# Fitting a nanobody to a charged helix and strand

Arginine and lysine make demanding binding partners. Their charged tips need water or an opposite charge, while their long hydrocarbon stems can nestle against greasy side chains. The site considered here, on a STAS/SEC14 domain-containing protein from a Calditrichota bacterium, mixes these residues with helical surface and a strand offering backbone hydrogen bonds. A binder has to satisfy several kinds of chemistry at once.

The target sequence: MPLSFKINQKSNYIYCRYIGKINDEELFNSWKAFYESDAWVPGMNELSDLTEGDASEITAEGIKHIARYARSIHEKHNIHFVKIALVAPETLNYGLSRMYAGLTSGSAENVRVFKSKFEADAWLRGIIEE

The starting nanobody (VHH), 121 residues long: QVQLQESGGGLVQPGGSLRLSCAASGRTISNYDMSWFRQAPGKEREFVAVAERSGGSTFYADSVQGRFTVSRDDAKNTVYLQMNSLKPEDTAVYYCAIERYTRGGFYYAYWGQGTQVTVSA

The predicted pose of the binder on its target:
Amino acid sequence: MPLSFKINQKSNYIYCRYIGKINDEELFNSWKAFYESDAWVPGMNELSDLTEGDASEITAEGIKHIARYARSIHEKHNIHFVKIALVAPETLNYGLSRMYAGLTSGSAENVRVFKSKFEADAWLRGIIEE
Amino acid sequence: QVQLQESGGGLVQPGGSLRLSCAASGRTISNYDMSWFRQAPGKEREFVAVAERSGGSTFYADSVQGRFTVSRDDAKNTVYLQMNSLKPEDTAVYYCAIERYTRGGFYYAYWGQGTQVTVSA
Repeated sequence: MPLSFKINQKSNYIYCRYIGKINDEELFNSWKAFYESDAWVPGMNELSDLTEGDASEITAEGIKHIARYARSIHEKHNIHFVKIALVAPETLNYGLSRMYAGLTSGSAENVRVFKSKFEADAWLRGIIEE
Repeated sequence: QVQLQESGGGLVQPGGSLRLSCAASGRTISNYDMSWFRQAPGKEREFVAVAERSGGSTFYADSVQGRFTVSRDDAKNTVYLQMNSLKPEDTAVYYCAIERYTRGGFYYAYWGQGTQVTVSA
């Protein structure tokens, strides 16, 4: 199971944990299945934790594909602002996360990349603003 | 207030070259990574290249590796993108951006207005 999803009830954000190897199809299908599930409440912020993930099989096309899908789902639900924290301490995962942040800049997704889950959580909770 | 201004775009034949410049004002760029992105009509904005702060590395998208070179002149507060062996698929508006690192994470803090590059026979 390369992606697992929980709701952080206290801070009301989606926590997605990446575990092991993941490719473009698994990335897209896992998020699509989550957004189609009853667990997703439109407008929730997101923390994607890639600490234990191996994104070596994710391509630029895969990143574009998920970004297009996310934009369409946000437009469908009139979501104009959502915080997206990507936790990626390893070099490859960090680089891919930076690509996603640049790709989505100016959209409803306000993406920031972190090396620490603690700082990501603090940002999503409004404790760190800058 | 930080501002970024791209220049050097234009019309060029396939196989030709262009050099883009991105001049920054309101902040010195020496301690910031500087990125280039591009957006073709009807397509998503995509990463092109990054020049890490002074003394750092450069990185390129696969589609431009070996053809494009990013460089910086911190004394002039400017970053450059040398584009060689241009192809029709390189046609896009090119943007530069300042990357920011804070306790609140990494993000693209400032973007330029863009410069048009058109590669056509």

Numbering runs sequentially along each chain rather than following an antibody scheme. Every structure and binding outcome here is computed, not measured.

At the outset, the binder's framework lies against the target's helices, with E44 and E46 forming salt bridges to target R68 and K64. Binder D33 and E99 pair with target R98, and the CDR3 loop runs past the target strand at R112 and V113. Each variant is built on the baseline, meaning the best design so far, and compared with it.

## F106L

With F106L in place, predicted binding falls sharply. In the baseline, this CDR3 phenylalanine rests against target R98 and V113 while its backbone hydrogen bonds to that of V113. Leucine is also hydrophobic, but shorter and branched, so it may fit poorly between helix and strand. That is an inference, since the variant yields no reliable pose. We keep F106.

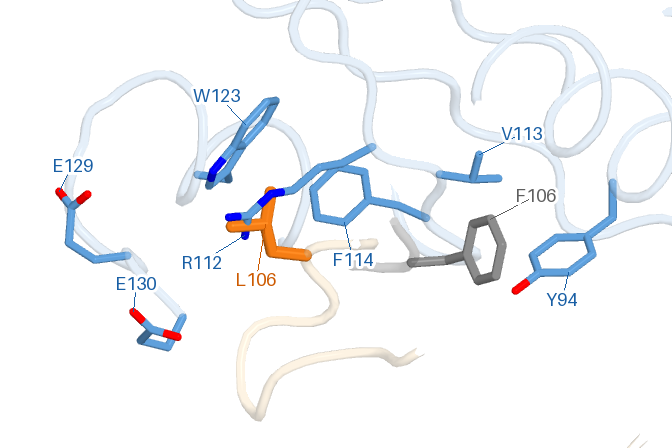
F106L laid onto the earlier design's pose, with the old side chain in gray, the new one in orange, and target residues including Y94, R112 and V113 in blue. Here and below, any dashes link polar atoms that lie close in one sampled model; the description keeps to bonds found in a majority of the models.

## E99Y/G105L

The complex with the E99Y/G105L binder is predicted to be far looser than with the baseline. Both swaps are in CDR3. Tyrosine gives up the charge that E99 uses to bridge to target R98, and leucine adds bulk where G105 only grazes target V113 and F114. Either could be responsible, and there is no trustworthy pose to inspect. Neither swap is kept.

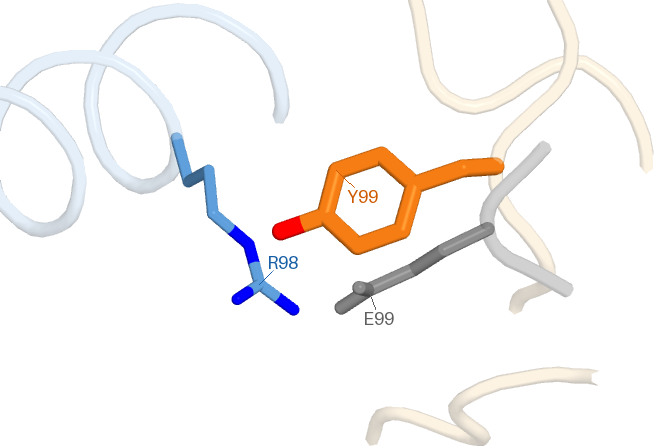
E99Y laid onto the earlier design's pose, beside target R98.

## R100K/G104D

Here's the takeaway for R100K/G104D: predicted binding deteriorates badly. In the baseline's CDR3, R100 forms a salt bridge with target E130, and the G104 backbone hydrogen bonds to target R112 and E130. Lysine preserves the positive charge, while aspartate brings a negative one close to the target's acidic tail. Repulsion is plausible, but the model cannot place this variant with confidence, and the baseline stands.

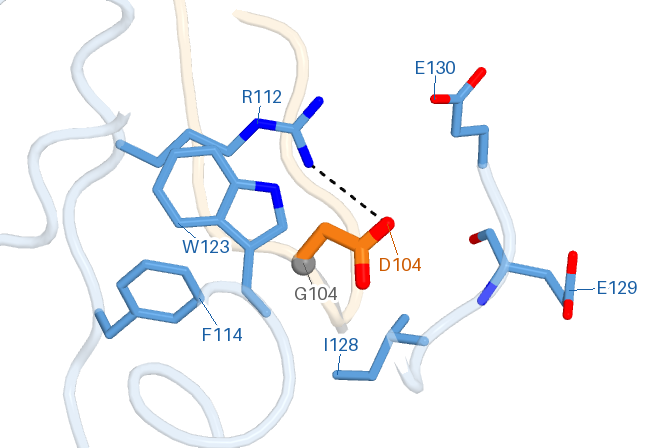
G104D among target residues including R112, E129 and E130.

## E99Y/Y107H

Modelled engagement of the target by the E99Y/Y107H variant wanes drastically, and no dependable pose emerges. Binder Y107 normally leans on target R112, a contact that the smaller histidine ring may serve less well. Both variants carrying E99Y have fared badly, which points toward the lost salt bridge to target R98, although neither isolates it. This pair is dropped too.

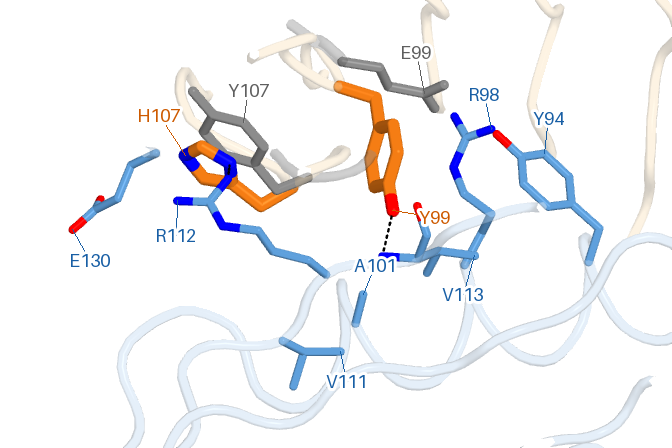
E99Y and Y107H with target residues including R98 and R112.

## A109G

With A109G in place, predicted binding drops steeply. Binder A109, near the end of CDR3, makes no persistent contact with the target, and the glycine variant has no convincing pose, so the contacts don't explain this. Perhaps removing the methyl group leaves the loop too flexible to present its neighbors well. Alanine stays.

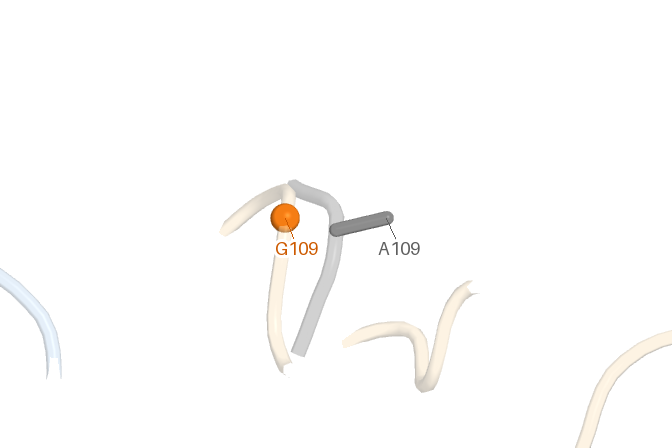
A109G, with no target residue close enough to be drawn.

## T102R/F106M

The complex with the T102R/F106M binder is predicted to be far tighter than with the baseline. Locally, little changes. Binder R102 touches target E130 and hydrogen bonds to its backbone, as threonine did. M106 retains phenylalanine's contacts with target R98 and V113, including the backbone bond.

The differences appear elsewhere. Binder R45 gains a hydrogen bond to the backbone of target G102, E46 settles against target K64, and E52 forms a salt bridge with target R98. Meanwhile, binder R100 loses its bridge to target E130, and G104 loses its backbone bonds to target R112 and E130. The nanobody seems to reseat toward the helices, perhaps helped by methionine's flexibility, though this variant cannot divide the credit. Both swaps enter the baseline.

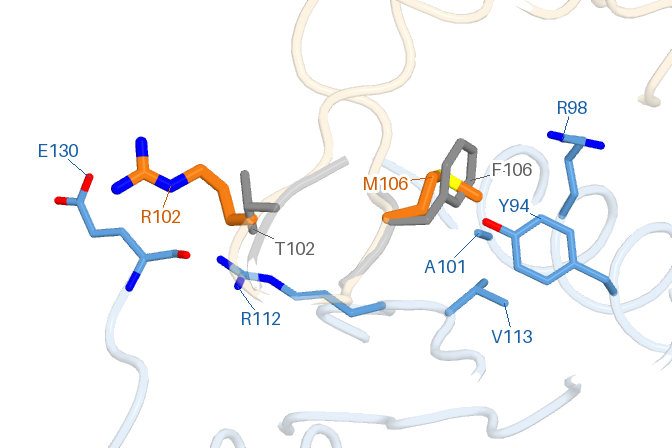
F106M and T102R with target residues including R98, V113 and E130.

## R103I/G105E

The takeaway for R103I/G105E is that predicted binding deteriorates severely. Binder R103 lies against target I128, which might seem a natural partner for isoleucine. The variant, however, also puts a charged side chain at G105, right beside hydrophobic target V113 and F114. Without a credible pose, we can't say which swap is costly, and both are discarded.

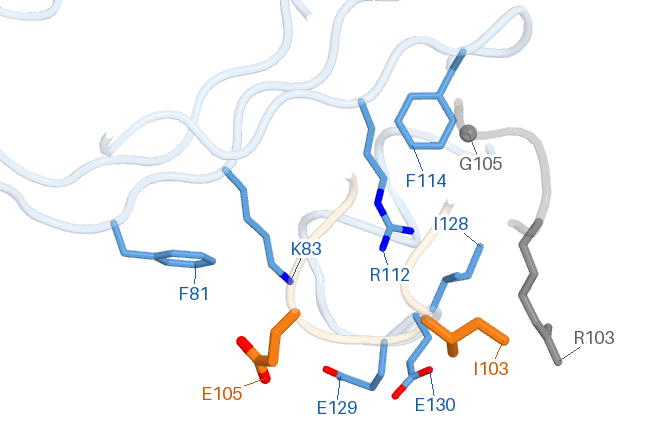
R103I and G105E laid onto the earlier design's pose, near target residues including R112, F114 and I128.

## Y108F

Modelled engagement by the Y108F variant intensifies. This CDR3 tyrosine sits against target R98, A101 and G102, and its hydroxyl can account for a hydrogen bond to the R98 backbone. Phenylalanine loses that bond but keeps the ring contacts. Burying a hydroxyl means stripping away its water, and the bond here may not repay that cost. F108 joins the baseline.

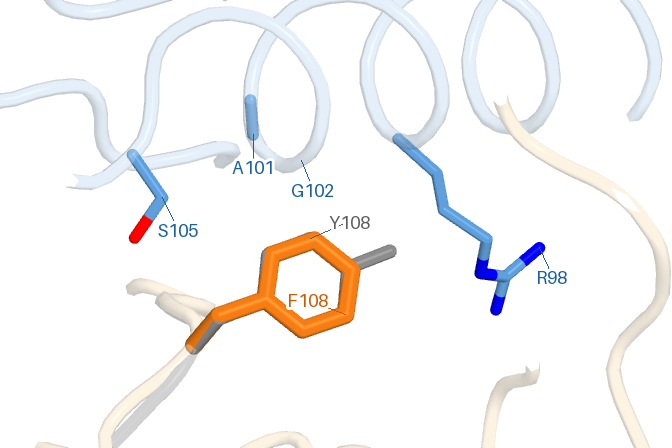
Y108F beside target R98, A101, G102 and S105.

## D33N/R103G

With D33N/R103G in place, predicted binding rises. In CDR1, asparagine gives up the salt bridge from D33 to target R98 and now only brushes it. In CDR3, glycine trades arginine's contact with target I128 for glancing ones with F114, E119 and I128. Binder E99 also loses some close contact with R98, though their salt bridge survives.

These losses don't explain the gain. Glycine may let the loop relax, or R98 may not need so many acidic partners. The swaps are carried forward together.

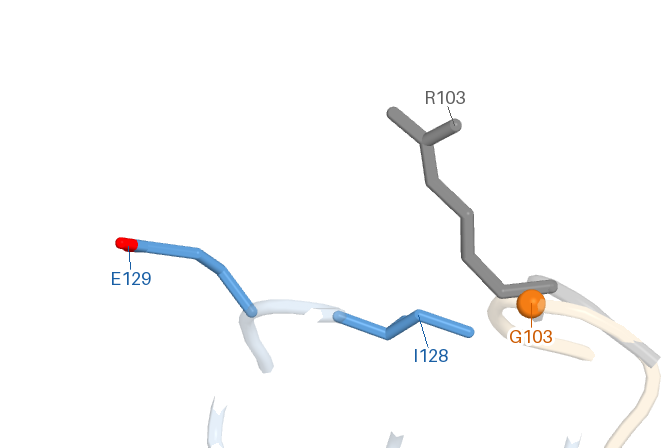
R103G near target I128 and E129.

## S35T/Y107F

The complex with the S35T/Y107F binder is likely looser than with the baseline, according to the prediction. In CDR1, threonine loses serine's faint contact with target R98, while in CDR3, F107 still meets target R112. Elsewhere, binder F47 and V50 come away from R98, and F59 from target T91. The bulkier threonine may nudge that face of the nanobody, but the missing hydroxyl at 107 could matter too. We keep S35 and Y107.

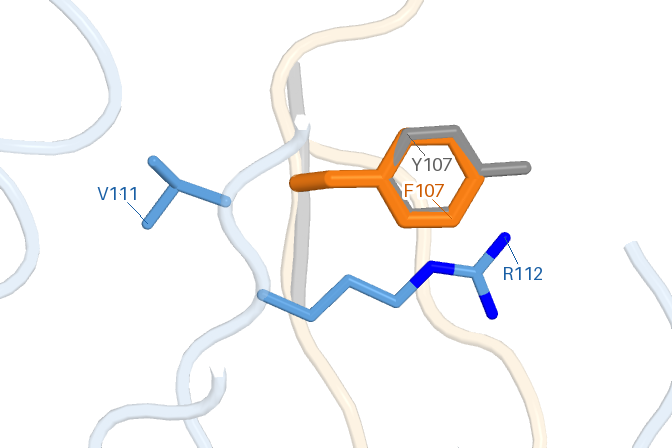
Y107F beside target V111 and R112.

## G104I

For G104I, the takeaway is that predicted binding deteriorates. The baseline's CDR3 glycine skims target V113, F114, K115 and E119, whereas isoleucine retains only a light touch on F114. A stiff, branched side chain may hold the loop away from this partly charged patch without adding useful contact. Glycine remains.

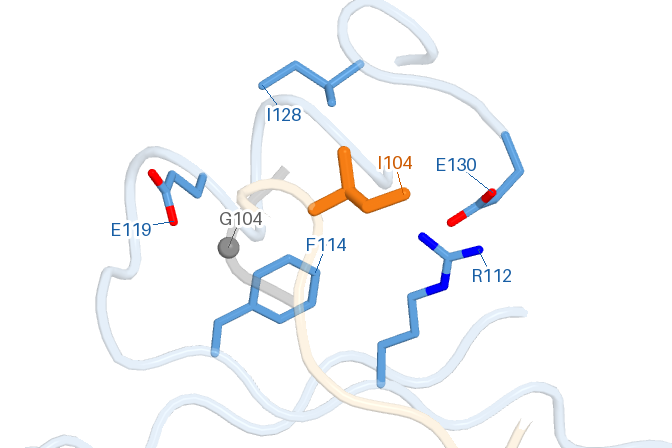
G104I among target residues including R112, F114 and E119.

## R102K/G104S

Modelled engagement by the R102K/G104S variant wanes. By now, binder R102 only grazes target R112 and E130, and lysine makes no lasting contact at all. S104 hydrogen bonds to target R112 through both backbone and side chain, and rests against target I128. Those new contacts leave the result unexplained, and they are a reminder that extra hydrogen bonds need not mean a better design. The baseline is unchanged.

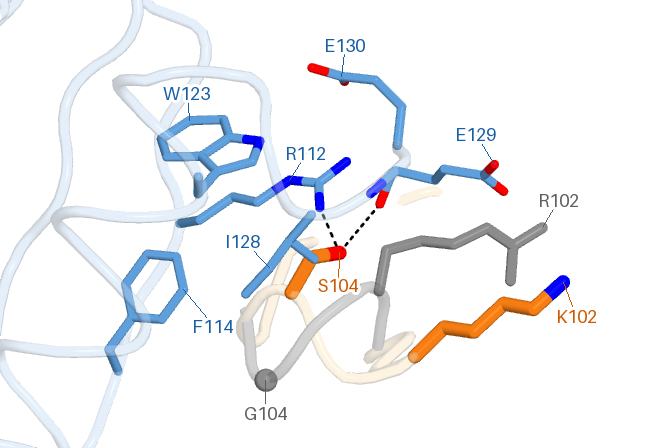
G104S and R102K, with the old binder laid onto the new pose, near target residues including R112, I128 and E130.

## F59S/G104R

With F59S/G104R in place, predicted binding stays about level. Serine in CDR2 loses the contact between F59 and target T91, while R104 reaches target E119 and forms a salt bridge. A loss and a gain may be cancelling, or both may be minor. Evidently position 104 can accommodate a long, flexible side chain, but with no net benefit, neither swap is adopted.

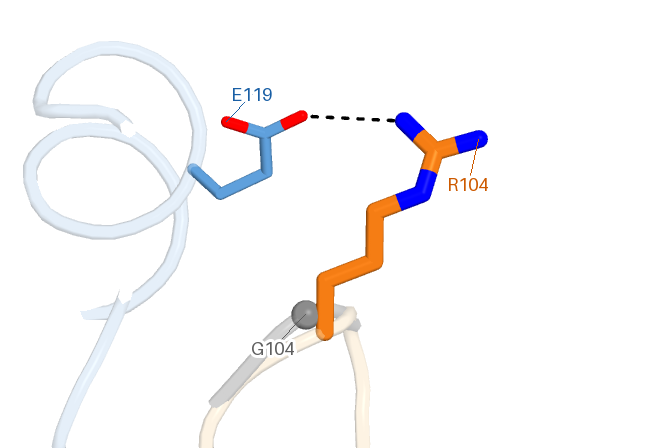
G104R beside target E119.

## Y101I/G105K

The complex with the Y101I/G105K binder is predicted to be much looser than with the baseline, and its pose is uncertain. In CDR3, Y101 only just reaches target Y94, and G105 passes close to target V113 and F114. Leucine, glutamate and lysine at 105 have now all accompanied large setbacks. Their differing chemistry suggests a need for glycine's small size or backbone freedom, although each came with a second swap. The baseline stays.

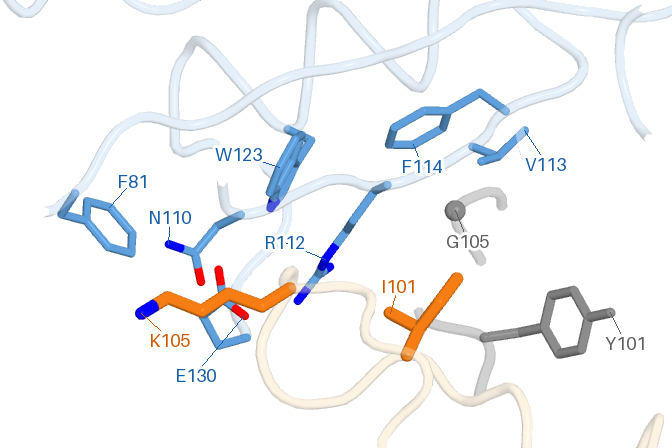
G105K and Y101I laid onto the earlier design's pose, near target residues including R112, V113 and F114.

## G103S/M106T

Here's the takeaway for G103S/M106T: predicted binding deteriorates greatly. Binder S103 makes firmer contact with target I128 than glycine does. T106 keeps the side-chain contact and backbone bond with target V113 but no longer reaches R98. Binder E44 also slips from target K64, and F59 from target T91. Threonine is probably too short to span strand and helix, though serine may share responsibility. Both are set aside.

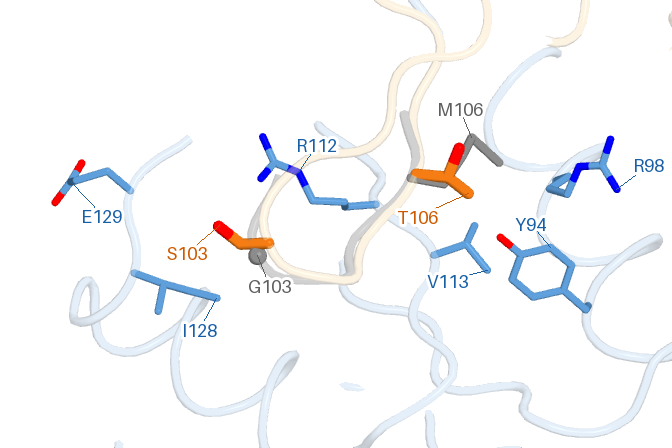
M106T and G103S with target residues including R98, V113 and I128.

## M106F

Modelled engagement by the M106F variant wanes. The restored phenylalanine keeps methionine's contacts with target R98 and V113, along with the backbone bond, and even adds target Y94. Because this swap stands alone, it shows that methionine is preferred in this background. The contacts don't reveal why, but an unbranched, pliable chain may fit where a rigid ring forces compromises. M106 stays.

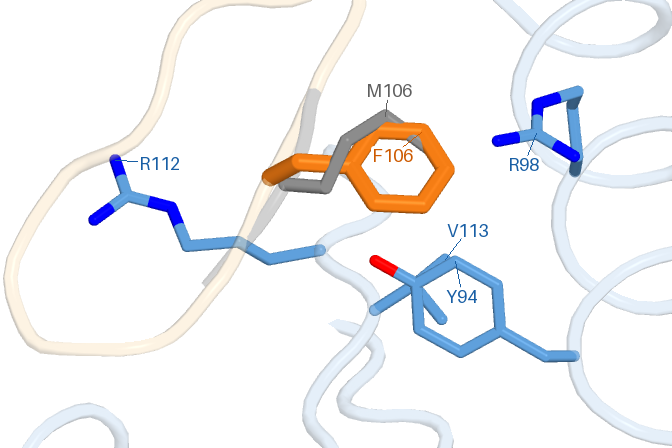
M106F among target Y94, R98, R112 and V113.

## The resulting nanobody

The best design carries D33N/T102R/R103G/F106M/Y108F. It is predicted to bind far better than the start, with a confidently modelled interface.

Its sequence: QVQLQESGGGLVQPGGSLRLSCAASGRTISNYNMSWFRQAPGKEREFVAVAERSGGSTFYADSVQGRFTVSRDDAKNTVYLQMNSLKPEDTAVYYCAIERYRGGGMYFAYWGQGTQVTVSA

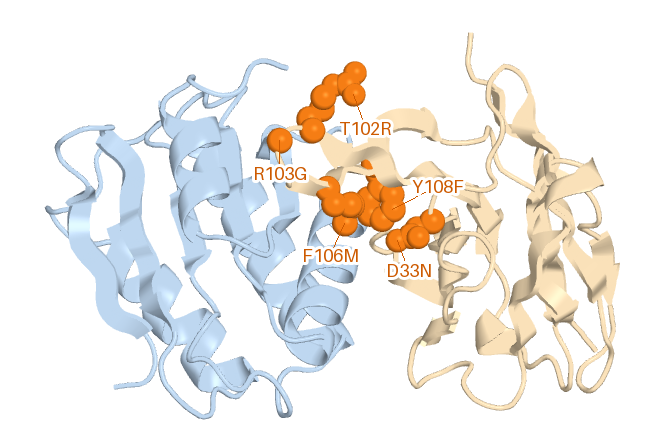
The whole final complex, with the target in pale blue, the binder in pale orange, and side chains that differ from the start as orange spheres.

## What this target wants

The predictions favor surrounding target R98 with hydrophobic side chains, supplied by binder F47, V50, M106 and F108, while E99 answers its charge. Position 106 also pairs its backbone with target V113, and does best with long, flexible methionine. At 108, a plain aromatic ring is favored over tyrosine, and Y107 covers target R112.

The framework supplies much of the rest, though most of it goes untested by swaps. Acidic E44 and E46 meet target R68 and K64, F37 and W111 lie over target G102, and R45 and W111 hydrogen bond to the target's G102 backbone and S105 respectively. In CDR2, F59 rests on target T91.

The models argue against shorter, branched residues at binder position 106, isoleucine at 104 and glycine at 109. With less certainty, since the swaps came in pairs, they favor keeping glycine at 103 and 105 and the acid at 99. Avoid chasing polar contacts for their own sake: every predicted improvement here gives up a hydrogen bond or salt bridge.